Biochemist: How does an antibody grip a mostly helical surface where leucines and an alanine lie among charged and polar side chains? It has to cover the greasy groups without stranding their neighbours away from water. Our target is an antibiotic biosynthesis monooxygenase from Gammaproteobacteria, possibly just one domain of it.

The target sequence is: MAKVVLKGHIIIPKTNRQVILDELKKHIDLTRQESGCLIFQITQDNSDADKFWVYEEFVNKEAFDLHQARVHLSDWGRVSCGVQRYYEPLIVVD

The starting antibody Fv is: VH: QVQLVQSGAEVKKPGASVKVSCKAFGYNFTKGLMHWVRQAPGQGLEWVGWILASSGFARYAQKFQGRVTMTRDTSISTAYMELSRLRSDDTAVYYCARHSPRPGGAFPSWGQGTMVTVSS VL: DIQMTQSPSSVSASVGDRVTIACQASQYGSNNLNWYQQRPGKAPQLLIYATSNLHSGVPSRFSGSGSGTDFTLTINSLQPEDFATYYCQQLYDLRFTFGGGTKLEIK

Structural biologist: Every structure and outcome here is computed, and none rests on a binding measurement. Numbering runs sequentially along each chain, not by an antibody scheme. In the starting model, heavy-chain L33 and H99 and light-chain L91 and F96 gather around target L73. Heavy-chain W50, L52 and F57 and light-chain L94 cover the helical stretch from target E62 to R70.

Biochemist: What does heavy-chain L52Y, in CDR-H2, do?

Structural biologist: This mutant scores far below the parent sequence, meaning the best design so far. The leucine rests against target D65, whereas with tyrosine the antibody cannot be placed reliably. The larger, stiffer ring may simply not fit.

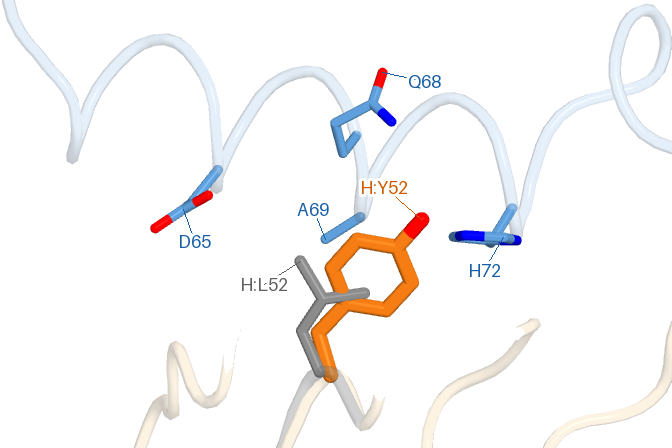
Heavy-chain L52Y is overlaid on the parent pose near target D65, Q68, A69 and H72, with the old side chain gray, the new one orange and target residues blue. Only one of the repeated predictions is pictured each time, with dashes for its possible hydrogen bonds; the text counts only contacts that most of the models share.

Biochemist: And heavy-chain L33F, in CDR-H1?

Structural biologist: It is a much poorer predicted binder. Leucine lies against target A69 and L73, and phenylalanine yields no dependable complex. Both are hydrophobic, so I suspect size or shape.

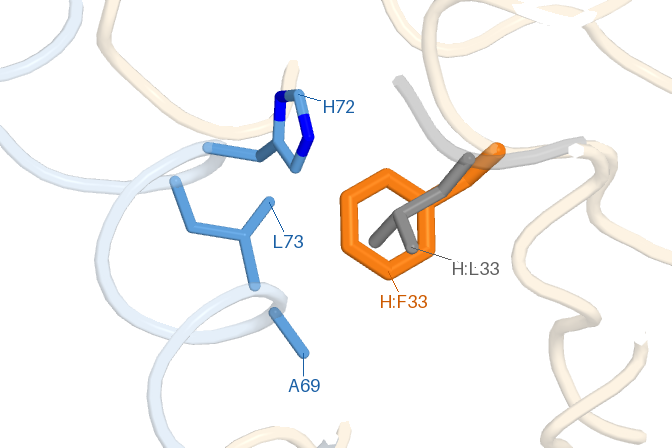
Heavy-chain L33F is shown with target A69, H72 and L73.

Biochemist: What about reversing a charge in CDR-H2 with heavy-chain R59D?

Structural biologist: That is predicted to be strongly deleterious. Arginine only grazes target L66, and the mutant's placement is uncertain, so the contacts explain little. A short carboxylate may be unwelcome near a leucine on a helix that also carries target E62 and D65.

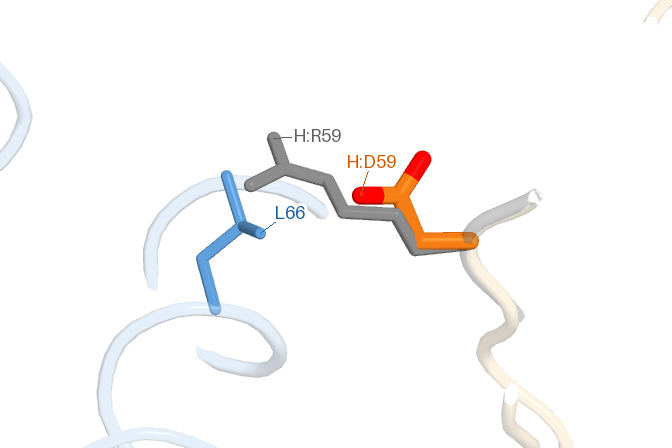
Heavy-chain R59D is overlaid on the parent pose beside target L66.

Biochemist: How does heavy-chain S55H, in the same loop, fare?

Structural biologist: It ranks far worse. Serine lightly brushes target K61 and D65, while histidine leaves the docking unresolved. Perhaps only a small side chain fits there.

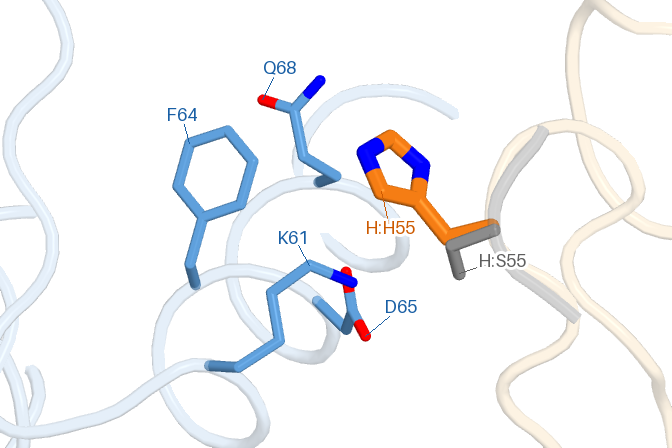
Heavy-chain S55H is overlaid on the parent pose near target K61, F64, D65 and Q68.

Biochemist: And heavy-chain G32Q, in CDR-H1?

Structural biologist: It scores far below the parent sequence, which is still the starting design. Glycine just reaches target H72, and glutamine gives no trustworthy arrangement. The loop may need glycine's compactness or backbone freedom.

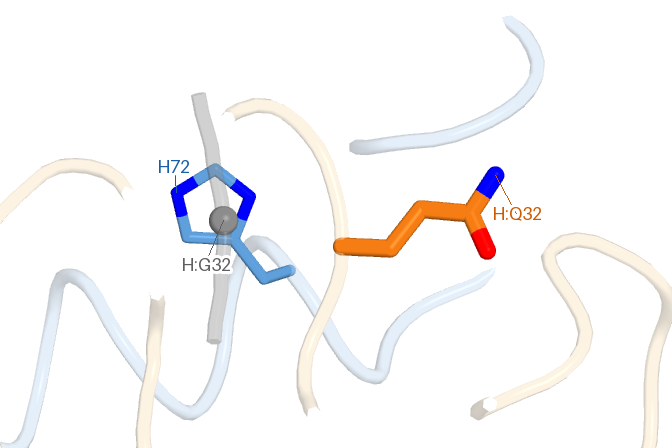
Heavy-chain G32Q is shown beside target H72.

Biochemist: What happens with heavy-chain K31D plus light-chain T51A and N53T?

Structural biologist: This mutant ranks better and becomes the parent sequence, with all three replacements. In CDR-H1, aspartate skims target H72 just as lysine does, and the two CDR-L2 positions make no consistent contact before or after. The contacts don't explain the gain. Altered charge or loop shape could contribute, but no single replacement can take the credit.

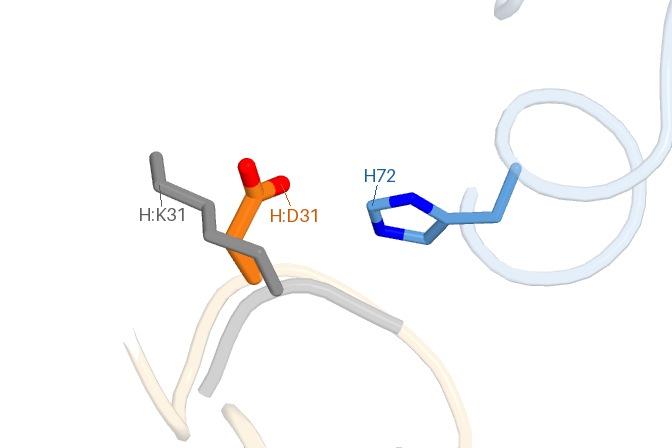
Heavy-chain K31D is shown beside target H72.

Biochemist: How about heavy-chain L52V and R59Y with light-chain F96I?

Structural biologist: Together they are predicted to be harmful, and none is kept. Valine meets target A69 and H72 where leucine meets D65, and tyrosine leans more fully on target L66 than arginine does. In CDR-L3, isoleucine loses phenylalanine's contact with target L73.

Elsewhere, heavy-chain W50 reaches target L73 and light-chain D93 gains a salt bridge to target R70. However, heavy-chain L33 leaves target A69, heavy-chain F57 leaves target E62, and heavy-chain S55 loses the hydrogen bond it makes to target D65 in the current parent sequence. The losses seem to outweigh the gains, though I can't separate the replacements.

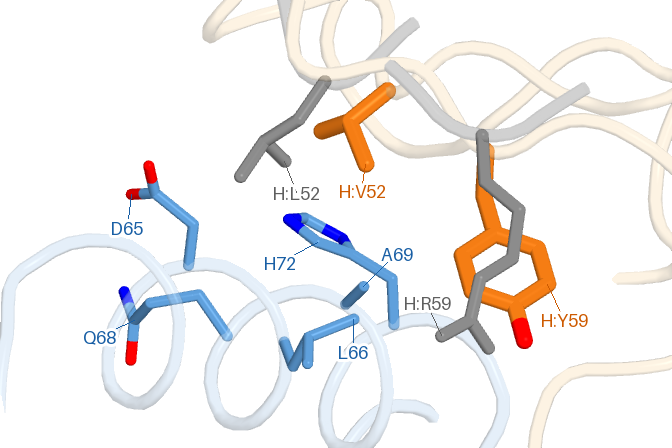
Heavy-chain L52V and R59Y are shown with target D65, L66, Q68, A69 and H72.

Biochemist: What does swapping isomers with heavy-chain L33I do?

Structural biologist: It gives a poorer predicted binder. Isoleucine retains the contacts with target A69 and L73 and even adds H72, so touching more residues is no guarantee. Branching next to the backbone may suit this spot less well.

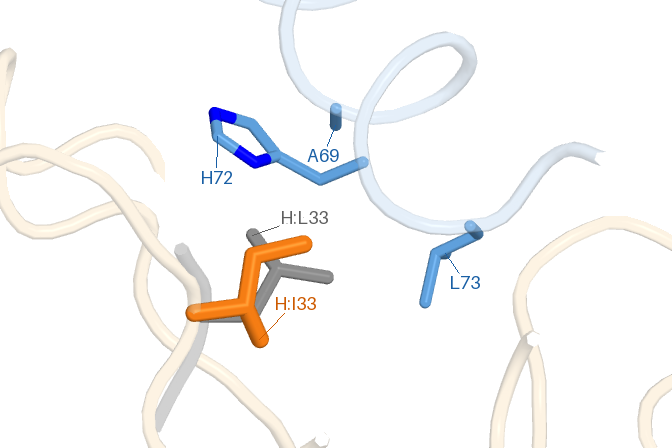
Heavy-chain L33I is shown with target A69, H72 and L73.

Biochemist: And heavy-chain L33G?

Structural biologist: That ranks far worse. It removes the side chain covering target A69 and L73, and no convincing complex emerges. Taken with phenylalanine and isoleucine, this suggests that both leucine's volume and its shape matter.

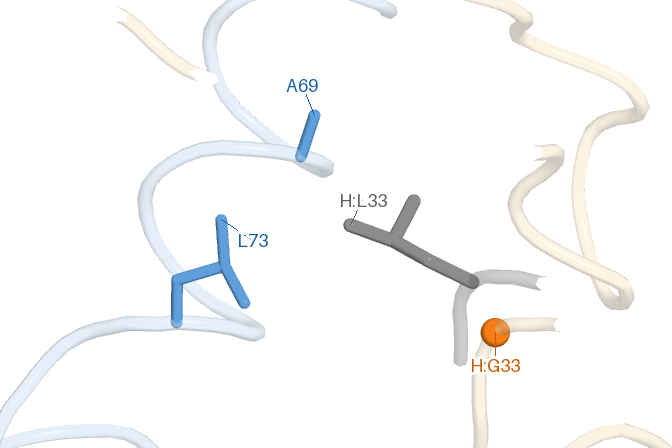
Heavy-chain L33G is shown with target A69 and L73.

Biochemist: What about heavy-chain R59F?

Structural biologist: It is predicted to be roughly neutral, so the arginine stays. Phenylalanine turns a glancing contact with target L66 into a fuller one, to no evident advantage. Both side chains offer more nonpolar surface than aspartate and lack its negative charge, which may be why both are tolerated.

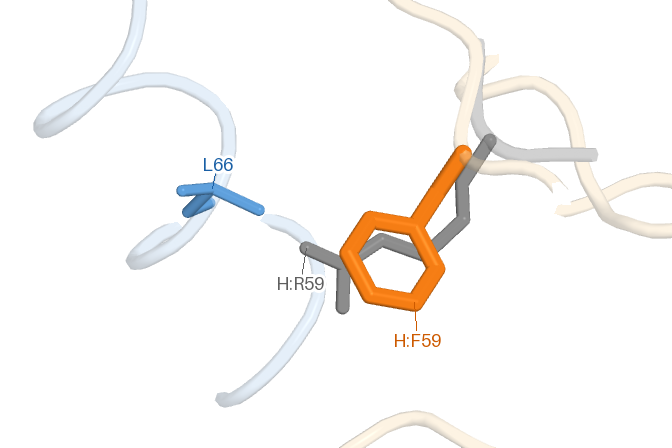
Heavy-chain R59F is shown beside target L66.

Biochemist: How does heavy-chain S55Y compare?

Structural biologist: It scores far below the parent sequence. The serine that hydrogen-bonds to target D65 is gone, and the binding geometry becomes uncertain. Tyrosine has a hydroxyl too, but much farther from the backbone. As with histidine, crowding is plausible.

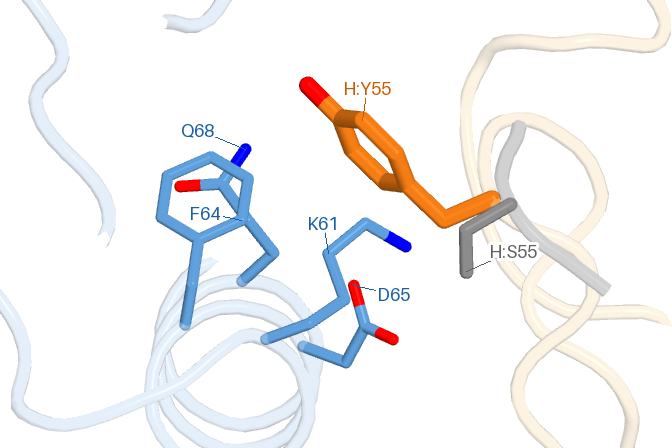
Heavy-chain S55Y is shown with target K61, F64, D65 and Q68.

Biochemist: And light-chain L91I, in CDR-L3?

Structural biologist: That replacement is predicted to be deleterious. Leucine sits against target L73, which isoleucine hardly reaches. Light-chain L94 picks up a contact with that same target leucine, apparently without making up the difference.

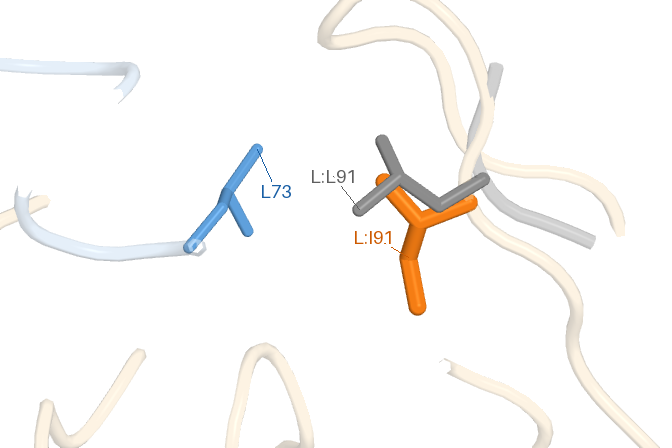
Light-chain L91I is shown beside target L73.

Biochemist: What does heavy-chain S54E, in CDR-H2, do?

Structural biologist: It makes a better predicted binder and joins the parent sequence. Serine has no lasting contact, whereas glutamate hydrogen-bonds to target Q68 and H72 and lies along that glutamine. Its extra length probably brings the carboxylate within reach of amide and imidazole donors.

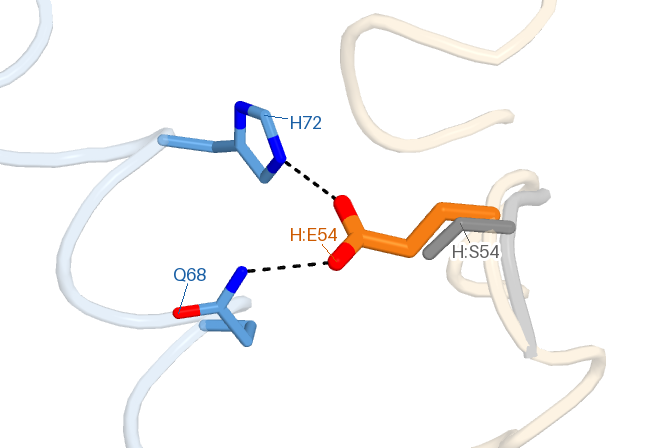
Heavy-chain S54E is shown with target Q68 and H72.

Biochemist: What about heavy-chain F57N and G105A with light-chain D93T?

Structural biologist: That mutant ranks far worse, and the antibody shifts on the target. In CDR-H2, phenylalanine spans target E62, D65 and L66, but asparagine keeps only E62. In CDR-H3, alanine loses glycine's faint contact with target L73. In CDR-L3, threonine brushes target L30, R70 and L73, where aspartate has no regular partner.

Heavy-chain W50 moves from target A69 to L66, while heavy-chain L33 and L52 lose target A69 and D65 respectively. Target H72 gains a contact with heavy-chain P103 and a backbone hydrogen bond from heavy-chain S100. Losing the aromatic ring might let the helix slide, but the other replacements could also be responsible.

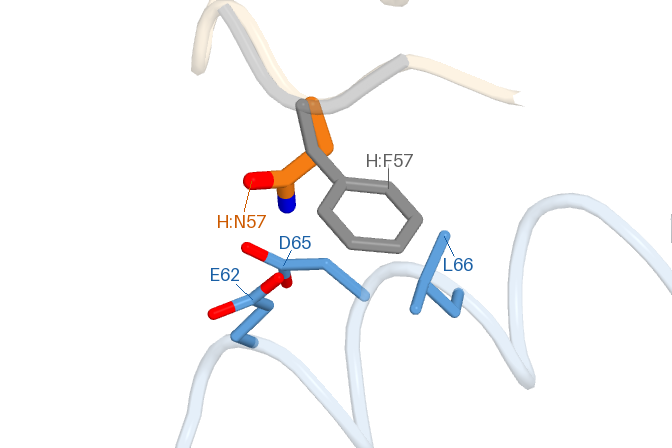
Heavy-chain F57N is shown near target E62, D65 and L66, with the parent antibody overlaid on the mutant's pose.

Biochemist: And heavy-chain G32S, F57D and P103M together?

Structural biologist: They are predicted to be very harmful. In the parent sequence, the glycine grazes target H72, the phenylalanine covers target E62, D65 and L66, and the CDR-H3 proline rests on target R78. The mutant has no reliable placement to compare. Aspartate could repel the two target acids, but nothing isolates that effect.

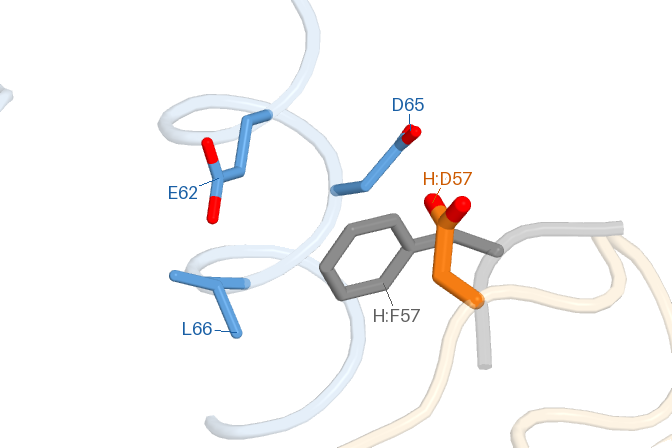
Heavy-chain F57D is shown with target E62, D65 and L66.

Biochemist: How does heavy-chain H99N, in CDR-H3, fare?

Structural biologist: It scores above the parent sequence and is kept. Asparagine preserves histidine's hydrogen bond to the backbone of target H72 and its contact with target L73, but no longer presses against H72 itself. Heavy-chain P101 gains target G77, heavy-chain P103 moves from target R78 to D75, and light-chain L94 loses target A69. The smaller polar side chain may let the loop settle more comfortably.

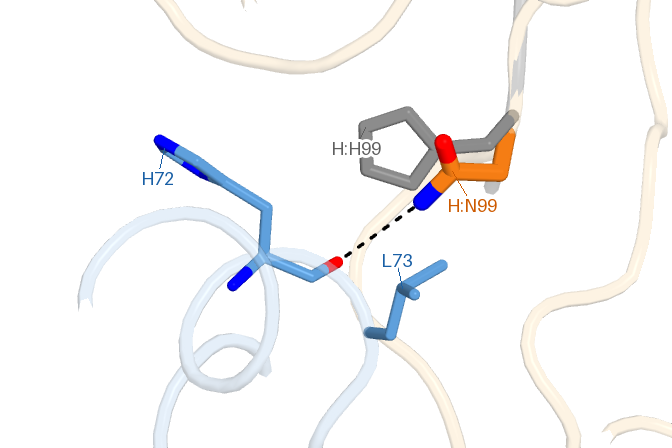
Heavy-chain H99N is shown with target H72 and L73.

Biochemist: Which design comes out best overall?

Structural biologist: The one carrying heavy-chain K31D, S54E and H99N with light-chain T51A and N53T. It ranks far better than the start, and its interface is predicted with confidence.

Its sequence is: VH: QVQLVQSGAEVKKPGASVKVSCKAFGYNFTDGLMHWVRQAPGQGLEWVGWILAESGFARYAQKFQGRVTMTRDTSISTAYMELSRLRSDDTAVYYCARNSPRPGGAFPSWGQGTMVTVSS VL: DIQMTQSPSSVSASVGDRVTIACQASQYGSNNLNWYQQRPGKAPQLLIYAASTLHSGVPSRFSGSGSGTDFTLTINSLQPEDFATYYCQQLYDLRFTFGGGTKLEIK

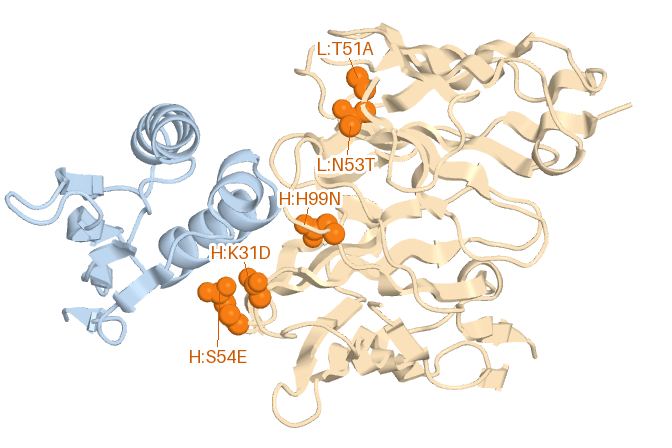
The whole final complex is shown with the target pale blue, the antibody pale orange and side chains that differ from the start as orange spheres.

Biochemist: So what does this target want from a binder?

Structural biologist: The predictions favor a closely fitted hydrophobic cover over target A69 and L73. That means leucine at heavy-chain 33 and light-chain 91, supported by heavy-chain W50 and light-chain F96. Heavy-chain L52 and F57 and light-chain L94 extend the cover along the helix, although none of those three aromatic residues is examined alone.

Around this patch, they favor polar groups of matching reach: glutamate at heavy-chain 54 for target Q68 and H72, serine at heavy-chain 55 for target D65, and asparagine at heavy-chain 99 for the backbone of target H72. The CDR-H3 prolines cover target D75, G77 and R78.

They disfavor bulky rings at heavy-chain 33, 52 and 55, glutamine at heavy-chain 32, glycine at heavy-chain 33 and aspartate at heavy-chain 59. Even isoleucine ranks worse in place of either heavy-chain L33 or light-chain L91, so shape appears to matter here alongside hydrophobicity.